# Designing a minibinder for Stage 0 sporulation protein A homolog

The target is a bacterial Stage 0 sporulation protein A homolog.

Target sequence: MLEIAVCDDDIADLECAVNMLHKIFTSQKIAYHIEKFMSANQMLENISRIDIGILDISMEELNGIKLGRKLKEKFPDVKLVYITSYEEYCMQVINEVHAFSFLCKPLEYDKLELQILELLNQLPDAIVEKNFYKVTDSNGKGYLSIKLKLRDILYFEYIKRSRKVLIALSDITYEYDCIFEKLVEELQPYDFVVNCRGNLVNLRHIEKIKGFIIYMDNGKELQIAQRRSNDFREEVNKFLQRNS

Starting binder sequence: GKSPKSYEELILDSFEAPVIFKHQAKALAKGKKPEELSKESLKDANKLIKDVEKFMPKEQVKVFFKALKSIYKKVLGGKAKMSFDEFLAFILSQ

Every structure here, and every gain, loss or tie, is computed rather than measured.

## The hydrophobic patch and neighbouring tyrosines

Step 1. Binder Leu12 nestles against target Ile65, Tyr82, Phe100 and Phe102, Gln60 hydrogen-bonds to target Glu96, and Phe64 meets target Tyr89. Would binding be better or worse after Leu12Ile/Gln60Arg/Phe64Trp?

Result: Worse, the prediction says, so the starting design remains the baseline. No reliable binding arrangement emerges, and no single mutation can be blamed.

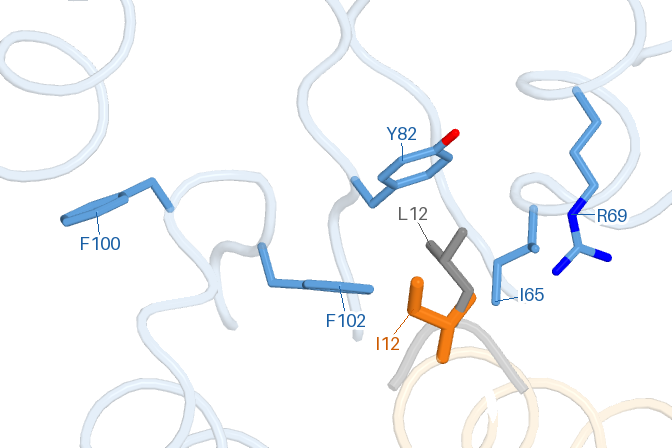
Leu12Ile near target Ile65, Tyr82, Phe100 and Phe102, with the old side chain gray, the new orange and target residues blue. Dashes in these pictures mark polar contacts in a single prediction; the text follows the consensus of the predictions, so the two can differ.

Step 2. Binder Pro18, in helix 1, touches target Tyr86 and makes a backbone hydrogen bond to it. Should we expect Pro18Phe to leave binding intact, or change it?

Result: Predicted binding stays intact, and the baseline stands. Phenylalanine loses the hydrogen bond but also reaches target Tyr89, perhaps an even trade.

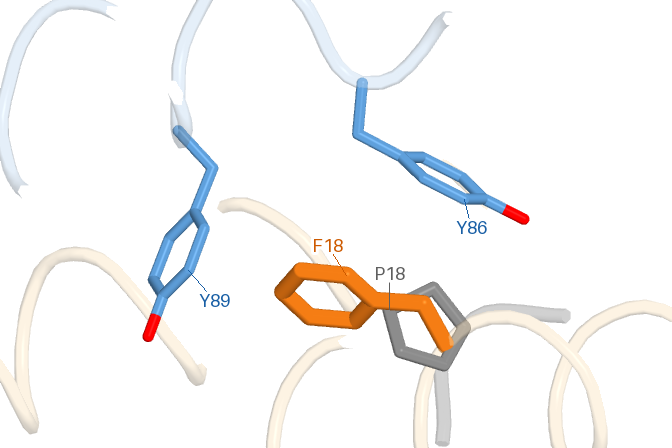
Pro18Phe beside target Tyr86 and Tyr89.

Step 3. Binder Pro18 and Ile71 touch target Tyr86, while Asp44, in helix 2, forms a salt bridge with target Lys66. True or false: Pro18Val/Asp44Trp/Ile71Tyr binds less well than the baseline?

Result: False; it should bind about as well, and is not kept. Val18 contacts target Tyr86 and Tyr89, possibly offsetting the lost salt bridge and position 71 contact.

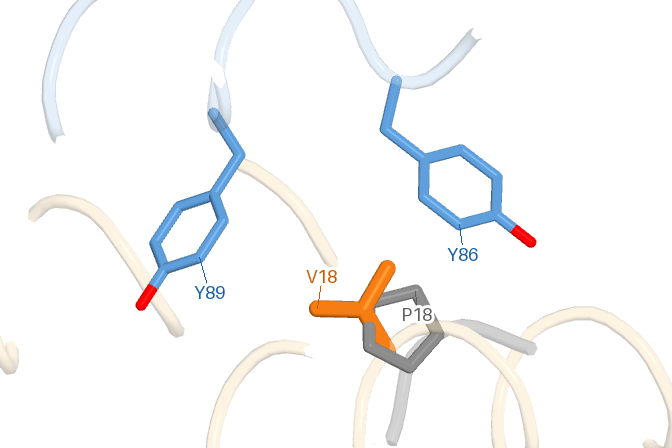
Pro18Val beside target Tyr86 and Tyr89.

## The middle of helix 1

Step 4. Binder Glu16 forms salt bridges with target Lys66 and Arg69 and hydrogen-bonds to target Asn63. Would Glu16Leu strengthen the grip?

Result: No, the modelled grip is far weaker, and the binder cannot be placed reliably. Leucine probably leaves these positive charges without a partner.

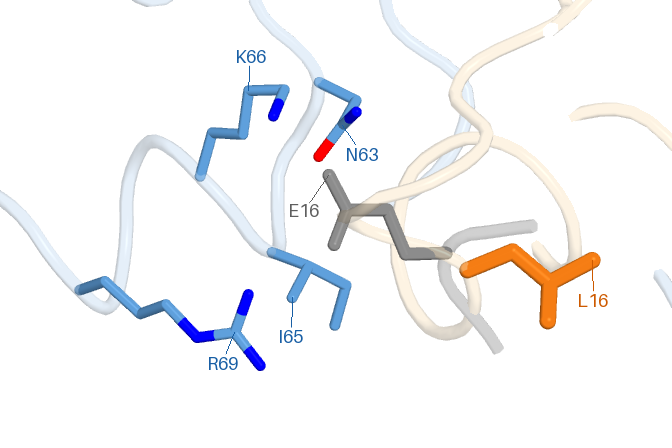
Glu16Leu, laid onto the earlier pose, with target Asn63, Lys66 and Arg69.

Step 5. Binder Phe15 sits among target Ile57, Thr84, Tyr89, Cys90, Val93 and Phe102. Is Phe15Val likely to gain or lose affinity?

Result: Likely neither; predicted affinity holds, and the baseline keeps Phe15. Valine reaches only target Ile65 and Phe102, suggesting that a smaller hydrophobic group can suffice in this design.

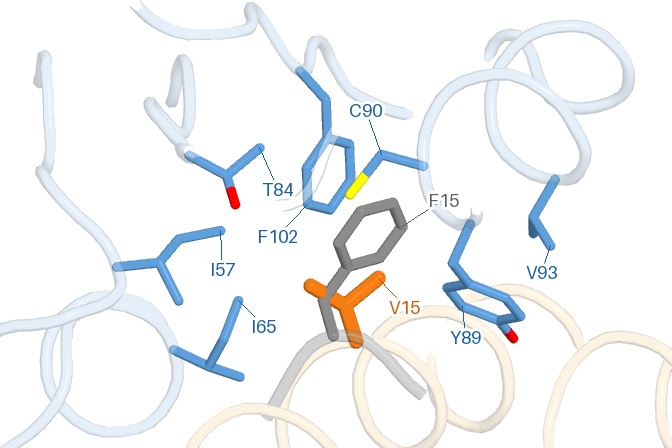
Phe15Val among target Ile57, Ile65, Tyr89 and Phe102.

## The flanks of the interface

Step 6. Binder Glu8 lies against target Ala99 and Phe100, Val19 meets target Ile57, Ser58 and Tyr86, and Lys22 grazes that tyrosine. Would binding be better or worse after Glu8Thr/Val19Phe/Lys22Tyr?

Result: Far worse, by prediction, with no dependable complex. Phenylalanine may crowd the site valine occupied, although its effect is not isolated.

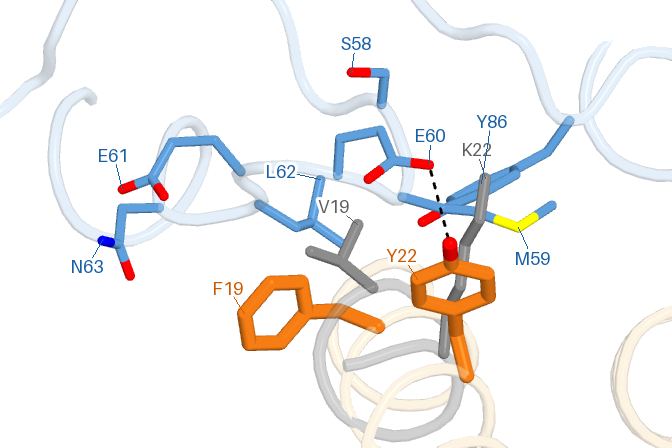
Val19Phe/Lys22Tyr near target Ser58, Glu60, Asn63 and Tyr86.

Step 7. Binder Glu9 brushes target Arg69, while Gln60 and Phe64, in helix 3, meet target Glu96 and Tyr89 respectively. Should we expect Glu9Asn/Gln60Asp/Phe64Arg to leave binding intact, or change it?

Result: Expect a large change for the worse. The binder's placement becomes uncertain. Repulsion between Asp60 and target Glu96 could contribute, as could losing the aromatic contact.

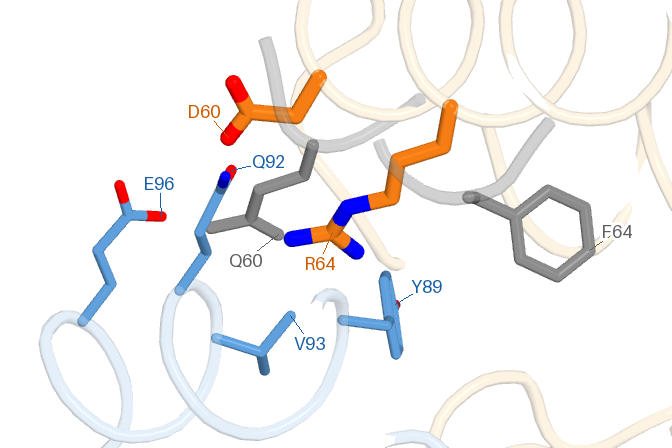
Gln60Asp/Phe64Arg, laid onto the earlier pose, with target Tyr89 and Glu96.

Step 8. Binder Ile20, in helix 1, only skims target Asn63. True or false: with Ile20Arg, binding falls below the baseline?

Result: True, predicted binding is far weaker, with no trustworthy arrangement. So slight a contact does not explain this, though arginine may be repelled by nearby target Lys66.

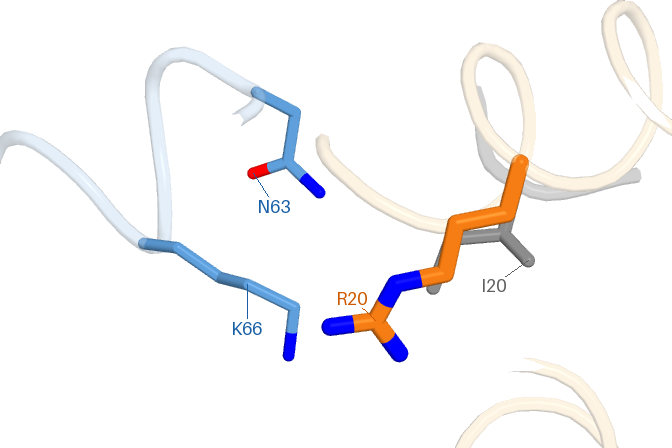
Ile20Arg, laid onto the earlier pose, with target Asn63 and Lys66.

Step 9. Binder His23, further along helix 1, has no lasting contact with the target. Would His23Asn strengthen the grip?

Result: Yes, modelled binding strengthens, and this becomes the baseline. Asn23 shows no consistent contact either. Elsewhere, binder Tyr7 gains target Val97 and Ala67 gains target Tyr86 while other contacts lapse, leaving the cause unclear.

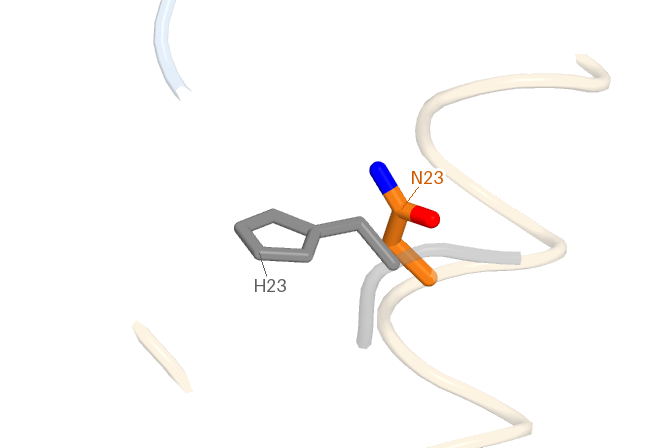
His23Asn, with no target residue close enough to draw.

## Helix 1 between the basic patch and the tyrosines

Step 10. Binder Glu16 still engages target Asn63, Ile65, Lys66 and Arg69. Is Glu16Asp likely to gain or lose affinity?

Result: It is predicted to lose a great deal, and no convincing complex forms. Aspartate keeps the charge but is one carbon shorter, so it may reach its partners poorly in this background.

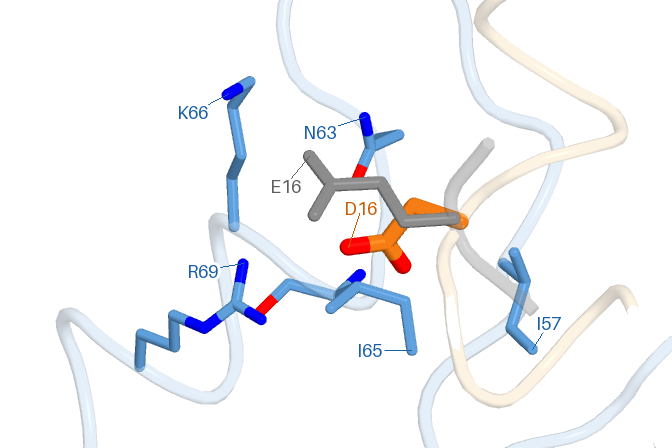
Glu16Asp, laid onto the earlier pose, with target Asn63, Lys66 and Arg69.

Step 11. Binder Glu16 pairs with target Lys66 and Arg69, Pro18 touches target Tyr86, and Lys22 has no regular partner. Would binding be better or worse after Glu16Asp/Pro18Ile/Lys22Glu?

Result: Far better, by prediction, and all three mutations join the baseline. Asp16 keeps the salt bridges and the hydrogen bond to target Asn63, Ile18 lies against target Tyr86 and Tyr89, and Glu22 hydrogen-bonds to target Tyr86. Since Glu16Asp alone is harmful, one or both companions may seat the helix so that the shorter acid fits.

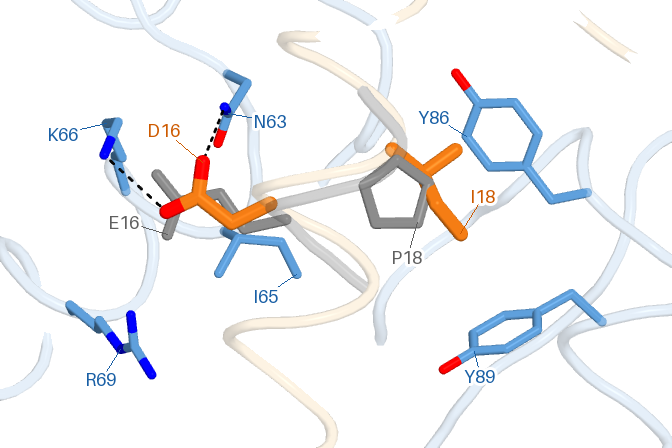
Glu16Asp/Pro18Ile with target Asn63, Lys66, Arg69, Tyr86 and Tyr89.

Step 12. Binder Phe15 occupies the pocket that includes target Ile57, Ile65, Cys90, Val93 and Phe102. Should we expect Phe15His to leave binding intact, or change it?

Result: Expect a change for the worse. Histidine picks up target Ile94 but loses Thr84, Cys90 and Val93. Its polar ring probably suits this greasy pocket less well.

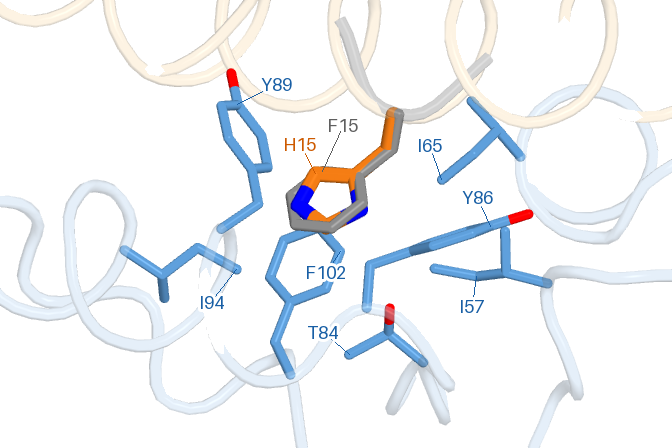
Phe15His among target Ile57, Ile65, Tyr89, Ile94 and Phe102.

Step 13. Binder Asp16 bridges target Lys66 and Arg69. True or false: with Asp16His, the binder no longer binds as well as the baseline?

Result: True, computed binding is far weaker. Histidine hydrogen-bonds to target Asn63 and Arg69 but forms no salt bridge, suggesting that the negative charge itself matters.

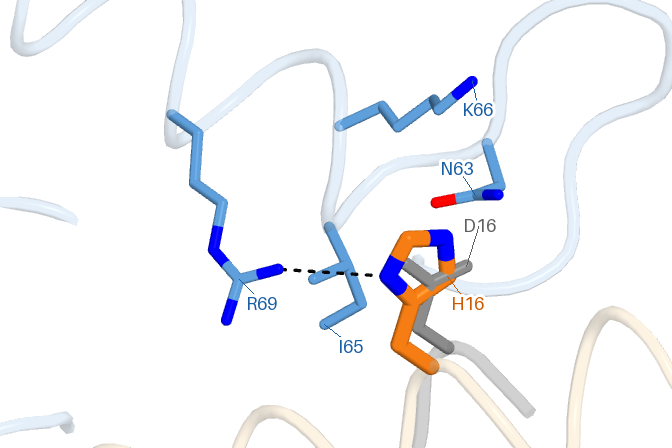
Asp16His with target Asn63, Ile65, Lys66 and Arg69.

Step 14. Binder Phe15 touches target Thr84 within its largely hydrophobic pocket. Would Phe15Gln strengthen the grip?

Result: No, the predicted grip weakens greatly. Glutamine hydrogen-bonds to that threonine, but this probably cannot repay the cost of burying an amide. Valine's earlier tie suggests that polarity hurts more than lost size.

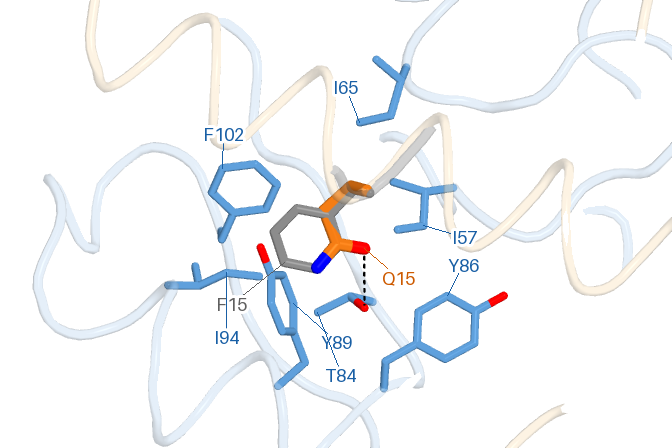
Phe15Gln among target Ile57, Thr84, Tyr89 and Phe102.

## The rim and the pocket it surrounds

Step 15. Binder Tyr7 rests on target Glu96 and Val97, Ile18 meets target Tyr86 and Tyr89, and Asp44 pairs with target Lys66. Is Tyr7His/Ile18Met/Asp44Leu likely to gain or lose affinity?

Result: A loss is expected. His7 hydrogen-bonds to target Glu96 and Met18 retains the tyrosines, but position 7's packing and position 44's salt bridge disappear. Step 3 tolerates losing that bridge, so it may not be the whole explanation.

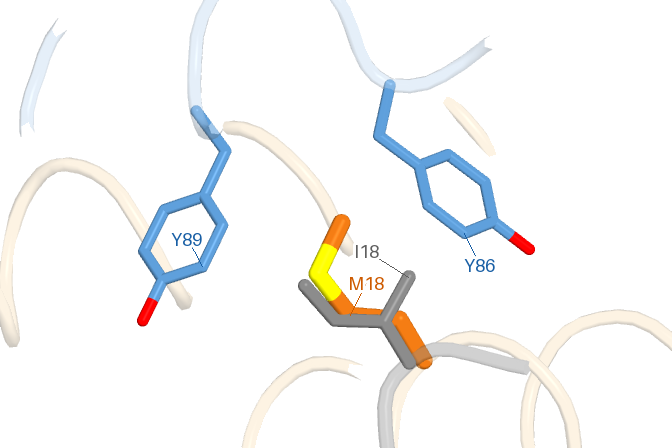
Ile18Met beside target Tyr86 and Tyr89.

Step 16. Binder Phe21, in helix 1, makes no persistent target contact. Would binding be better or worse after Phe21Tyr?

Result: Neither; predicted binding is similar, and the baseline stands. Tyrosine also finds no stable partner, so its hydroxyl presumably adds little.

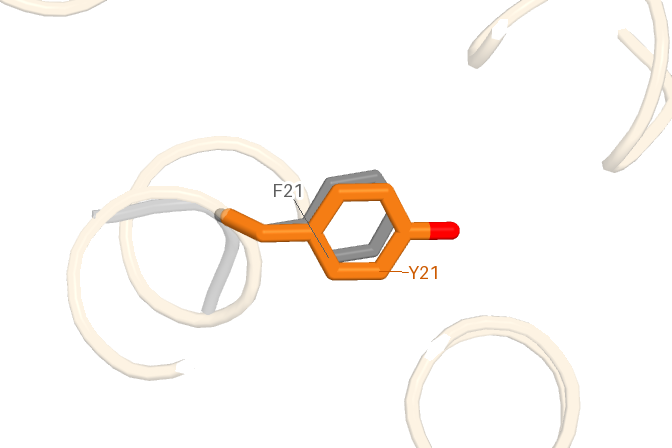
Phe21Tyr, with no target residue close enough to draw.

Step 17. Binder Glu8 touches target Phe100, Gln60 hydrogen-bonds to target Glu96, and the binder's own Lys66 pairs with target Glu88. Should we expect Glu8Met/Gln60Met/Lys66His to leave binding intact, or change it?

Result: Modelled binding stays intact, and the mutations are not kept. Met8 meets target Phe102, and Met60 meets target Val93 and Glu96. This packing may balance the lost hydrogen bond and salt bridge.

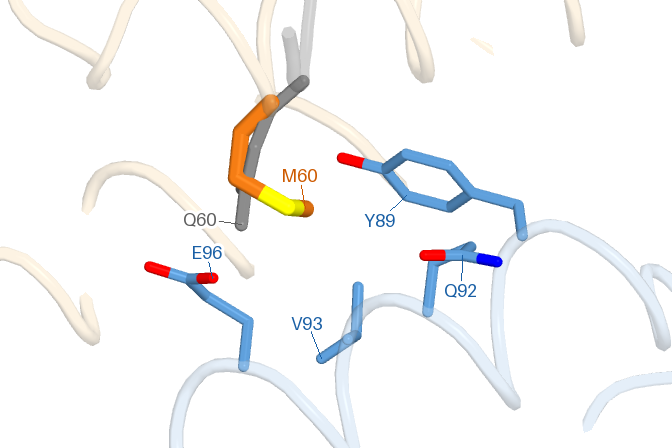
Gln60Met near target Tyr89, Gln92, Val93 and Glu96.

Step 18. Binder Phe15 fills the hydrophobic pocket, while binder Asp44 and Lys66 pair with target Lys66 and Glu88 respectively. True or false: Phe15Val/Asp44Glu/Lys66Ile binds less well than the baseline?

Result: True, predicted binding drops. Glu44 preserves its salt bridge, Ile66 cannot, and Val15 misses target Thr84, Cys90 and Val93. Phe15Val alone is neutral in the starting design, so the accompanying mutations or the changed background may be responsible.

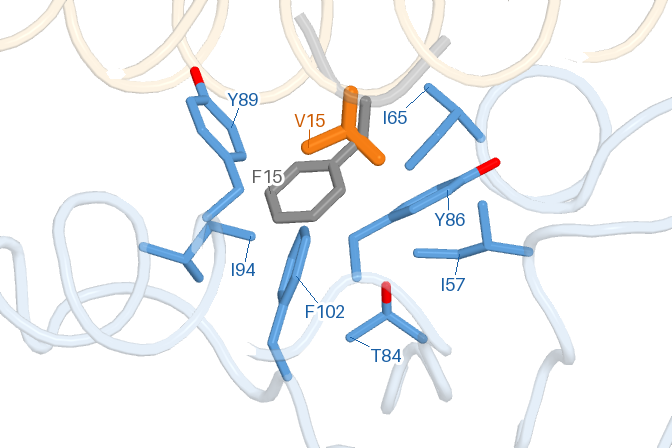
Phe15Val among target Ile57, Ile65, Tyr89 and Phe102.

## The whole interface

The best design comes from step 11 and carries Glu16Asp/Pro18Ile/Lys22Glu/His23Asn. It is predicted to bind far better than the start, with a confidently modelled interface.

Final sequence: GKSPKSYEELILDSFDAIVIFENQAKALAKGKKPEELSKESLKDANKLIKDVEKFMPKEQVKVFFKALKSIYKKVLGGKAKMSFDEFLAFILSQ

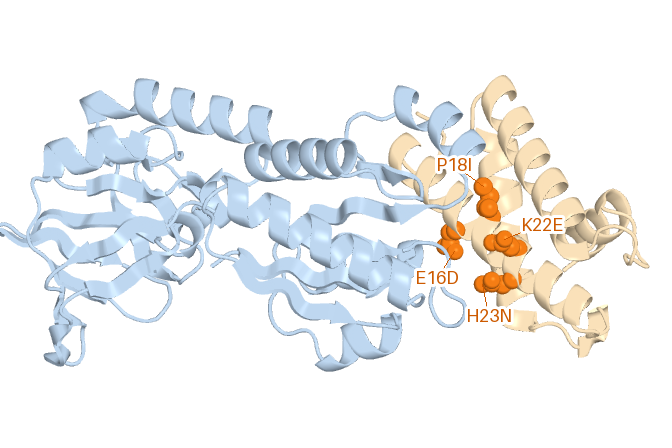
The final complex, target pale blue and binder pale orange, with side chains that differ from the start as orange spheres.

The predictions favor an interface carried by binder helix 1. Hydrophobic Leu12 and Phe15 cover the surface around target Ile65 and Phe102, with compact Val19 alongside. Position 16 calls for an acid facing target Lys66 and Arg69: glutamate in the starting context, or aspartate accompanied by Ile18 against the target's tyrosines and Glu22 hydrogen-bonded to target Tyr86. Asparagine is favored at binder position 23, for unclear reasons.

Binder positions 21, 44 and 60 tolerate some changes, the latter two tested only in combinations. The predictions disfavor polar side chains at 15, losing the negative charge at 16, shortening that acid on its own, and arginine at 20.